Nanobody design against the anti-sigma-factor antagonist of Conexibacter woesei

The target is the anti-sigma-factor antagonist from Conexibacter woesei: MRADHGYHLFSADVRLGTGGHVVTLAGELDLAGVTALDTCIARLSPRADELVLDFGELRFIDANGLHAIASAAGRVAAGGGSLTISSPRPACRRLLDLVGFDRIVAVRP

The starting nanobody, numbered sequentially along its chain, is: QVQLQESGGGLVQAGGSLRLSCAASGTIFSINPMGWYRQAPGKERELVASILPDGFANYADSVKGRFTISRDNAKNTVYLQMNSLKPEDTAVYYCAVIVLSRGDADDVREYWGQGTQVTVSS

Computed backbone of the complex, before any changes:
């Protein structure tokens, strides 16, 4: 599989925020990006009480991406932390609203 | 053209059970999220349960432990098993499929059924 990963390459870039780590997600989050996301969150979650996934540059997410985030949120919560989504673009926000994703992972502007 | 048809609604006494079905045609359910939603008179439509293609399910707090969503991707069908029904569950129940498109369209495509009435009497 080559074409999907190459035109809106998924990336997860870590920065420190006021209350903990912020991970800026960019590109398209599908099955090809799930391992990178999981690895990033697994490395950060032991060190942070709060982990924010900034969706501002995320152009697309599919069901594989949603499940990966839901699973990661559960693991972070089991370790005593929290996972929050911030700044989803309009199409992604609508998807999150329609599936009720805010009942699993906190979502903010 | 995606078409959704709900069935299984009706009148039931409090404490009873119903099983809703939603059959779809015109798209592949196996890659798209689906959900059950309800709207009572004078209220906004609310999510009851959603389910991802792999079976990961999400529920409204008001129905957790009483309702179960499931899907049979081979039959393009989603189900809602409703147990321990209460009068406040009375509503029109809608199923929906949310079709994900890669092309960076600014909209998610939603397809809705026409609804099935569930009435729970005390």
């Amino acid at each position: 599989m080559r074409a999907d990963h190459g035109y809106h390459l998924f990336s997860a870039d870590v920065r420190l925020g006021t209350g903990g780590h912020v991970v800026t997600l960019a590109g398209e989050l599908d099955l090809a990006g799930v391992t990178a996301l999981d690895t990033c969150i697994a490395r950060l979650s032991p060190r942070a009480d709060e982990l924010v996934l900034d969706f501002g540059e995320l152009r697309f997410i599919d069901a594989n991406g949603l499940h990966a985030i839901a699973s990661a949120a559960g693991r972070v919560a089991a370790g005593g932390g929290s996972l929050t989504i911030s700044s989803p673009r309009p199409a992604c926000r609508r998807l999150l609203d329609l599936v009720g994703f805010d009942r699993i992972v906190a979502v903010r502007p | 053209q995606v078409q959704l048809q709900e069935s299984g609604g009706g009148l039931v006494q409090a404490g009873g059970s119903l099983r809703l079905s939603c059959a779809a045609s015109g798209t592949i359910f196996s890659i798209n999220p689906m959900g059950w939603y309800r709207q009572a008179p004078g209220k906004e439509r609310e999510l009851v349960a959603s389910i991802l293609p792999d079976g990961f399910a999400n529920y409204a707090d008001s129905v957790k432990g009483r309702f179960t969503i499931s899907r049979d991707n081979a039959k393009n069908t989603v189900y809602l098993q409703m147990n321990s029904l209460k009068p406040e569950d009375t509503a029109v129940y809608y199923c929906a499929v949310i079709v994900l498109s890669r092309g960076d369209a600014d909209d998610v495509r939603e397809y809705w059924g026409q609804g099935t009435q569930v009435t729970v009497s005390s």

Every structure here, and every verdict on how a change affects binding, is computed rather than measured.

Trial 1 makes the replacement L52I in CDR2, where the leucine rests against the target's helical residues L66 and H67. Following L52I, the complex is predicted to be about as stable as before. The isoleucine keeps these partners and adds the target's A63. Nearby gains, such as a backbone hydrogen bond from binder I31 to A63, may be offset by the loss of binder D54's hydrogen bond to H67 and of packing against the target's I104. The starting design remains the reference, the best design so far, on which each trial is built.

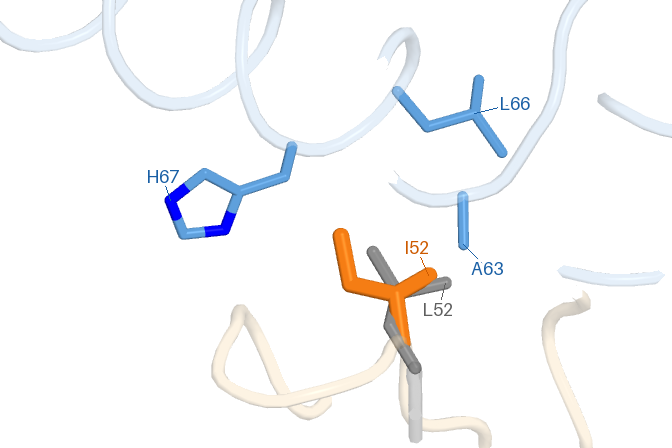
L52I is shown with the old side chain in gray, the new one in orange, and target residues A63, L66 and H67 in blue. Throughout, dashed lines are the polar contacts of just the one model drawn; the description keeps to bonds found in a majority of the models.

Trial 2 is E110F in CDR3. The glutamate forms a salt bridge with the target's R94 and lies against its L98. The variant's predicted affinity falls sharply, and the replacement is dropped. No reliable bound structure emerges, so the new contacts are unknown. The likely cause is the lost charge pair, though the bulky ring may also fit poorly.

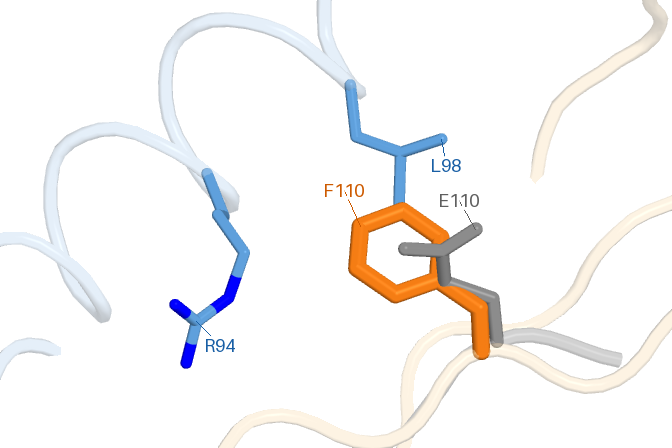
E110F is shown with target residues R94 and L98.

Trial 3 is S50L in CDR2, where the serine touches the target's V99 and hydrogen bonds to its backbone. Given S50L, the variant is expected to roughly equal the reference in binding, so serine stays. Leucine still meets V99 but cannot make the hydrogen bond, while binder P33 loses contact with V99 and binder L52 with the target's L66. The added nonpolar surface perhaps just pays for these losses.

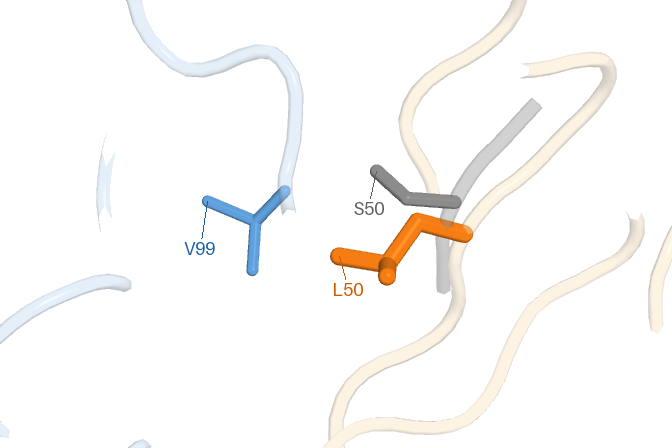
S50L is shown beside the target's V99.

Trial 4 is L100I in CDR3, at a leucine that contacts the target's D62 and L95. Set against the reference, this variant is the stronger binder in the prediction, and it becomes the new reference. Isoleucine retains those contacts and also reaches the target's F60. Branching closer to the backbone probably fits the same nonpolar volume better between the target's loop and helix.

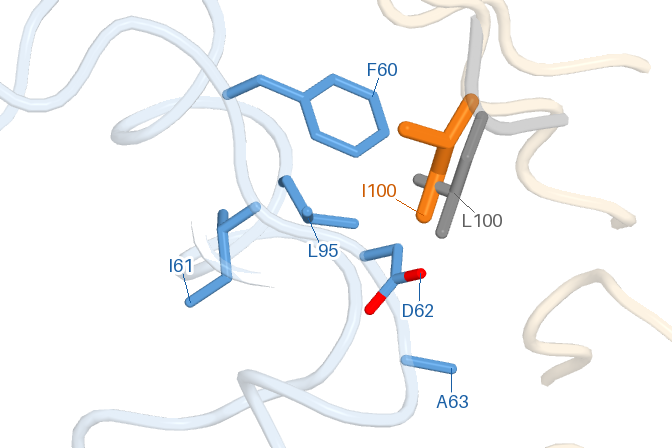
L100I is shown among target residues F60, I61, D62, A63 and L95.

Trial 5 is R102L in CDR3. The arginine makes salt bridges with the target's loop residues E28 and D30 and leans on its F60. After R102L, the modelled complex is far less stable, so arginine is kept. The variant cannot be placed on the target with confidence. Leucine has nothing to offer the acidic side chains, which suggests that charge pairing anchors this part of the interface.

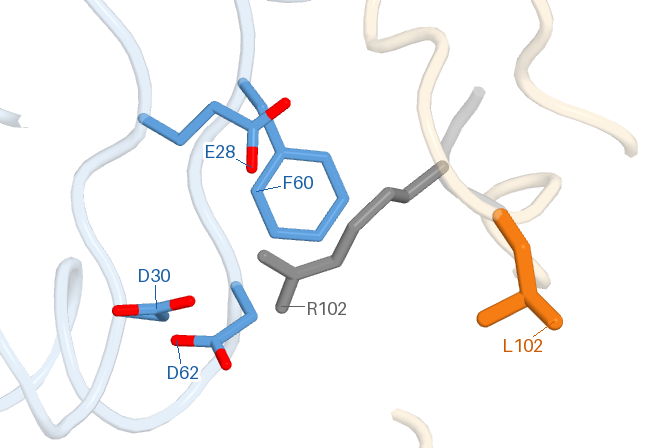
R102L is shown with target residues E28, D30, F60 and D62.

Trial 6 is D54S in CDR2, where the aspartate both touches and hydrogen bonds to the target's H67. The variant's computed affinity increases, and D54S joins L100I in the reference. Serine interacts with H67 in the same ways, and binder P33 now meets the target's A63. A small neutral side chain may cost less to withdraw from water, or may let the neighboring loops settle closer.

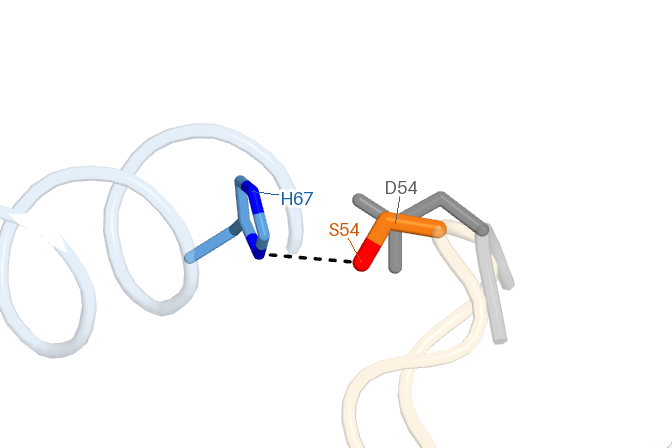
D54S is shown next to the target's H67.

Trial 7 is N32Y, at a CDR1 asparagine with no lasting contact with the target. With N32Y, the variant is expected to bind about as well as the reference, which is unchanged. The tyrosine finds no regular partner either, so its ring presumably adds nothing to the interface.

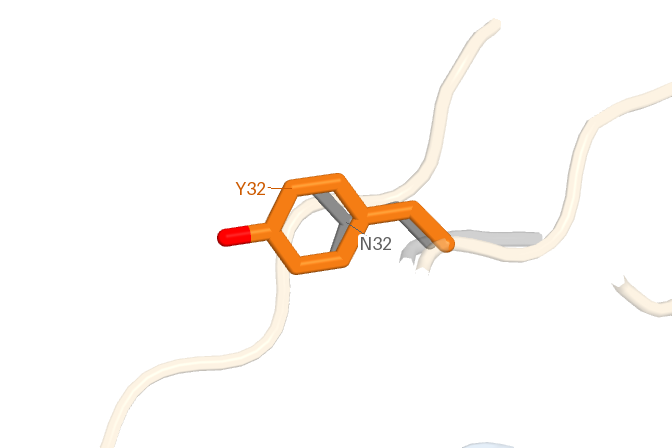
N32Y is shown with no target residue near enough to draw.

Trial 8 is Y59R in CDR2, where the tyrosine only grazes the target's R103. The resulting variant is predicted to be neither a stronger nor a weaker binder, and it is set aside. The arginine is just as peripheral. Binder L47 gains packing and a backbone hydrogen bond with R103, while binder N58 loses its hydrogen bond to the target's G100, and these shifts may cancel.

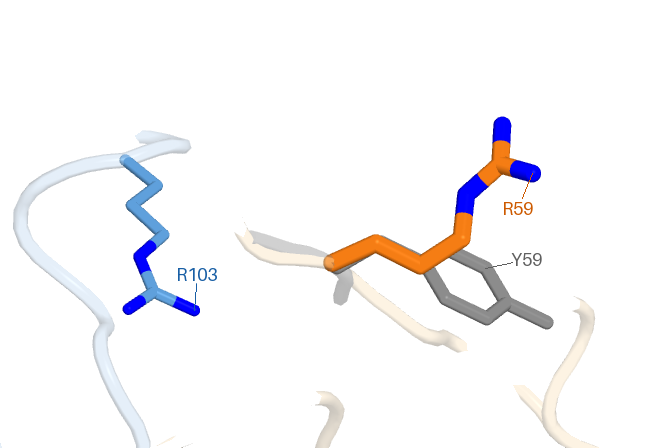
Y59R is shown near the target's R103.

Trial 9 is S101T in CDR3, at a serine that brushes the target's F60. Following S101T, the computed stability of the complex is about the same, and the reference stands. Threonine also only skims F60, so its extra methyl group probably buries little surface.

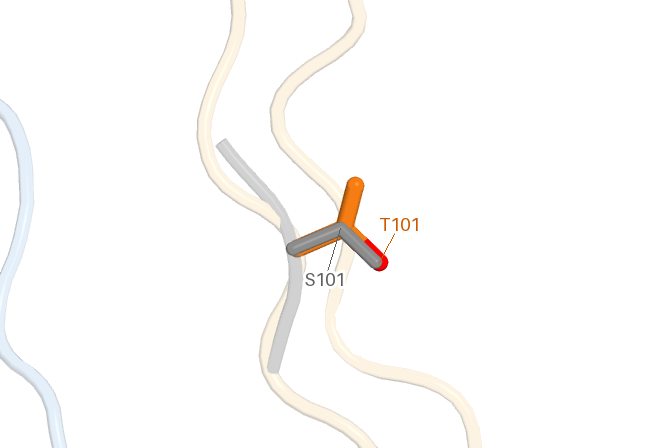
S101T is shown without target residues, none being close enough to include.

Trial 10 is N58I in CDR2. The asparagine hydrogen bonds to the target's backbone at V99 and G100 and touches its I104. Predicted affinity for the target rises, and N58I is carried forward with L100I and D54S. Isoleucine gives up the hydrogen bonds and instead lies against the target's G100, F101, R103 and I104. Covering this largely nonpolar patch is probably worth more than polar bonds that water could also supply.

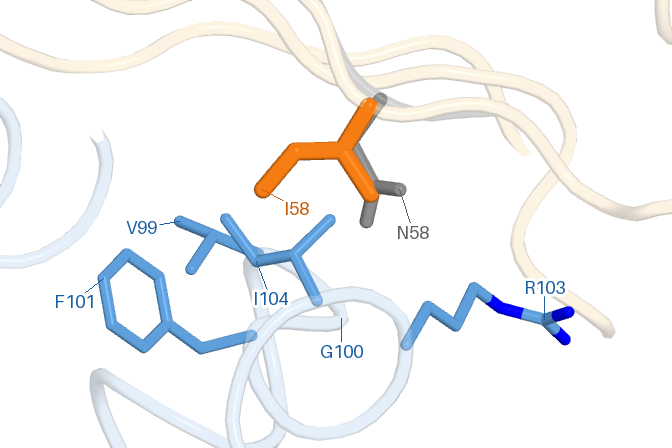
N58I is shown with target residues V99, G100, F101, R103 and I104.

Trial 11 is S101A, again at the CDR3 serine on the fringe of the target's F60. Given S101A, the variant is expected to match the reference in binding, and it is not adopted. Alanine has the same faint contact, which suggests that the serine hydroxyl contributes little.

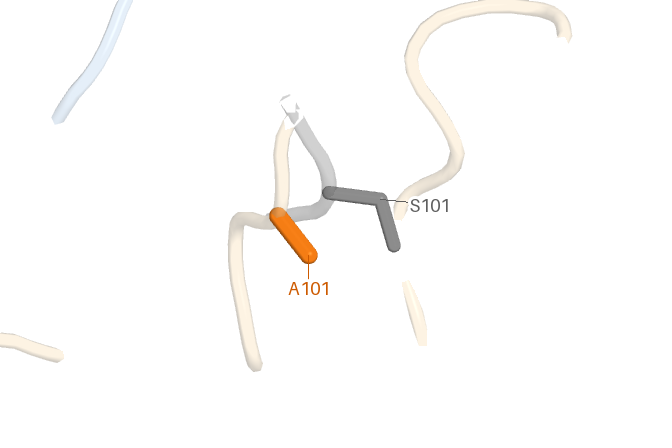
S101A is shown with no target residue in drawing range.

Trial 12, S101Y, puts a large aromatic side chain in place of that serine, which hardly reaches the target's F60. The variant is modelled as neither a tighter nor a looser binder, leaving the reference as it is. Even tyrosine makes only glancing contact with F60, so the side chain likely points away from the target.

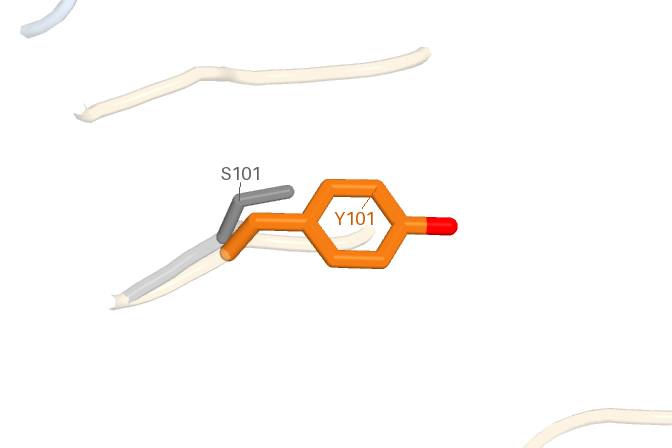
S101Y is shown with the target too distant to draw.

Trial 13, S101D, brings a negative charge to the same serine position at the edge of the target's F60. With S101D, the complex is predicted to be about equally stable, and serine is retained. Aspartate scarcely meets F60, and binder P33 loses its contact with the target's A63 at no evident cost. The charge probably stays exposed to water.

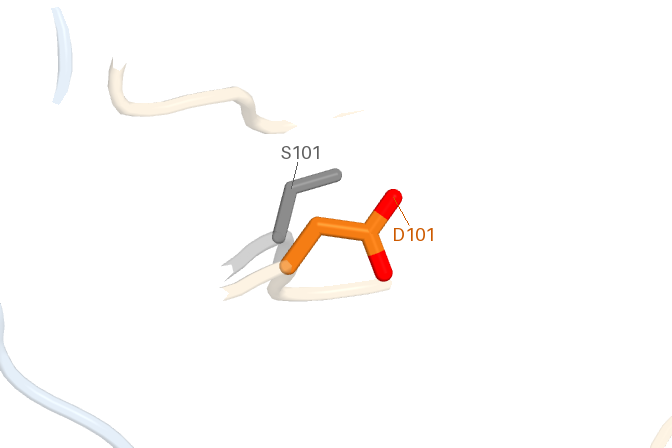
S101D is shown with no target residue close enough to appear.

Trial 14 is I58V, shortening the CDR2 isoleucine that covers the target's G100, F101, R103 and I104. The variant's predicted affinity is maintained, and the reference keeps isoleucine. Valine loses F101 but holds the rest, and binder F56 slips off the target's H67. A smaller branched nonpolar residue apparently covers enough of the patch.

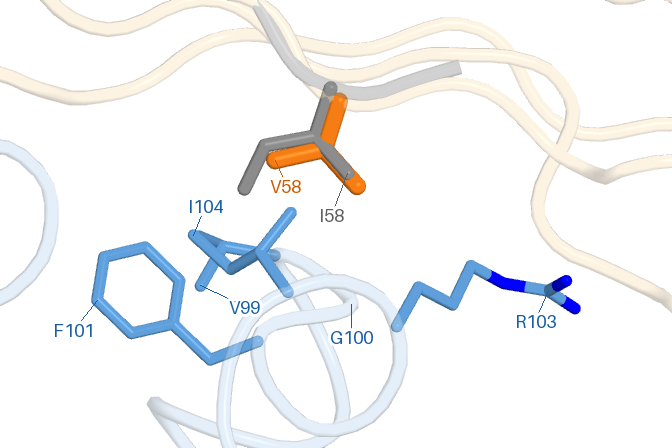
I58V is shown against target residues V99, G100, F101, R103 and I104.

Trial 15 is V108P in CDR3. The valine sits against the target's A91 and L95, and its backbone hydrogen bonds to the target's R94. Given V108P, binding is expected to be on a par with the reference, so valine stays. Proline preserves all these interactions, which suggests that the loop already has a shape that accepts its ring.

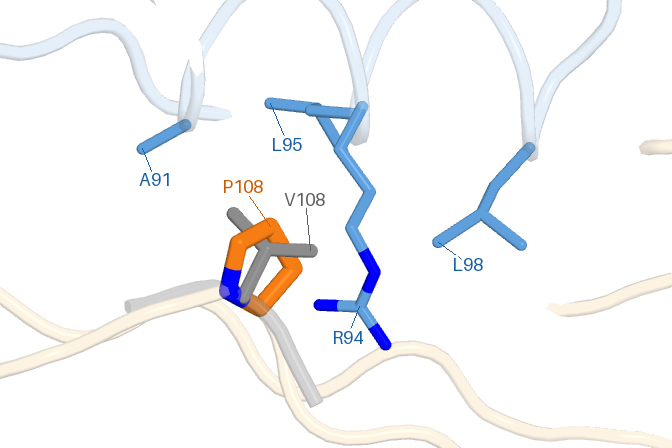
V108P is shown with target residues A91, R94, L95 and L98.

Trial 16 is P53V in CDR2, where the proline rests on the target's A63. Compared with the reference, this variant is predicted to be the weaker binder, and it is discarded. Valine still touches A63, and binder I58 even gains the target's V99, so the contacts do not explain the decline. Proline may help hold CDR2 in its binding shape.

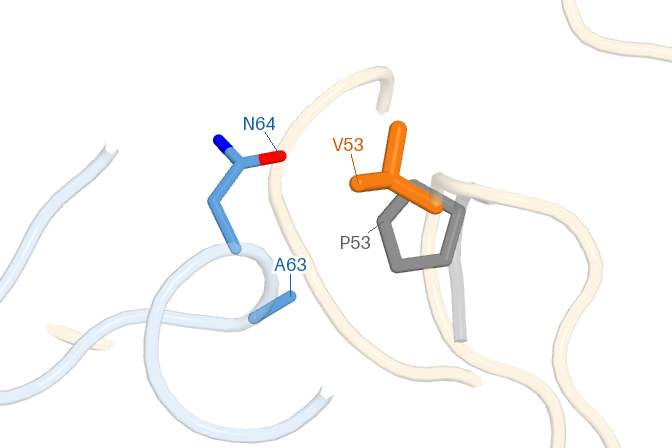
P53V is shown beside target residues A63 and N64.

Trial 17 is G103S, at a CDR3 glycine that has no consistent contact with the target. Following G103S, the modelled complex is about as stable as before, and the replacement is not kept. Serine does not engage the target either, and the loop seems to have room for it.

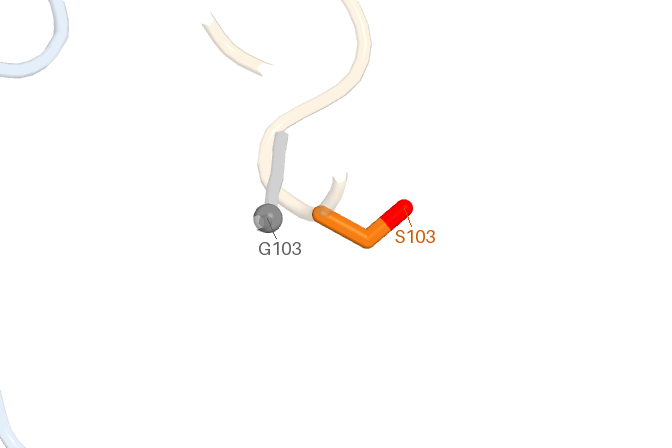
G103S is shown with no target residue nearby to draw.

The best design overall is L100I+D54S+N58I. It is predicted to bind far better than the starting nanobody, and its interface is modelled with confidence. Its sequence is: QVQLQESGGGLVQAGGSLRLSCAASGTIFSINPMGWYRQAPGKERELVASILPSGFAIYADSVKGRFTISRDNAKNTVYLQMNSLKPEDTAVYYCAVIVISRGDADDVREYWGQGTQVTVSS

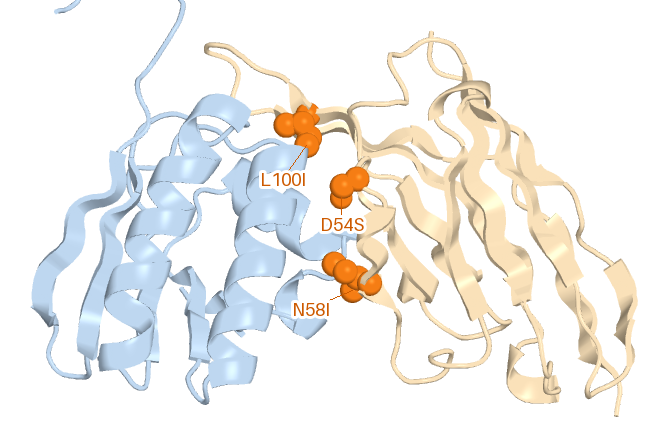
The whole final complex is shown with the target in pale blue, the binder in pale orange, and the side chains of L100I+D54S+N58I as orange spheres.

Against this target, the predictions favor a binder that combines charge pairing with well-fitted nonpolar packing. In CDR3, they favor R102 facing the target's E28 and D30, and E110 facing its R94. Branched nonpolar side chains suit binder position 100, where isoleucine does better than leucine against the target's F60, D62 and L95, and position 58, where isoleucine or valine covers the patch around the target's I104. At binder position 54, a small neutral hydrogen bonding residue, serine, is preferred to aspartate opposite the target's H67.

Binder P33, Y37, S50 and I98 fill out the modelled interface around the target's L98 and V99, while binder L52 and F56 lie along the helix bearing H67, and binder V108 meets the target's A91 and L95. Of these binder positions, 50, 52 and 108 each accept the nonpolar replacement tried, and the others are untested. Replacements at the binder's peripheral positions 32, 59, 101 and 103 bring no predicted gain. The predictions argue most strongly against trading the binder's R102 or E110 for a hydrophobic residue, and they also favor keeping its proline at 53.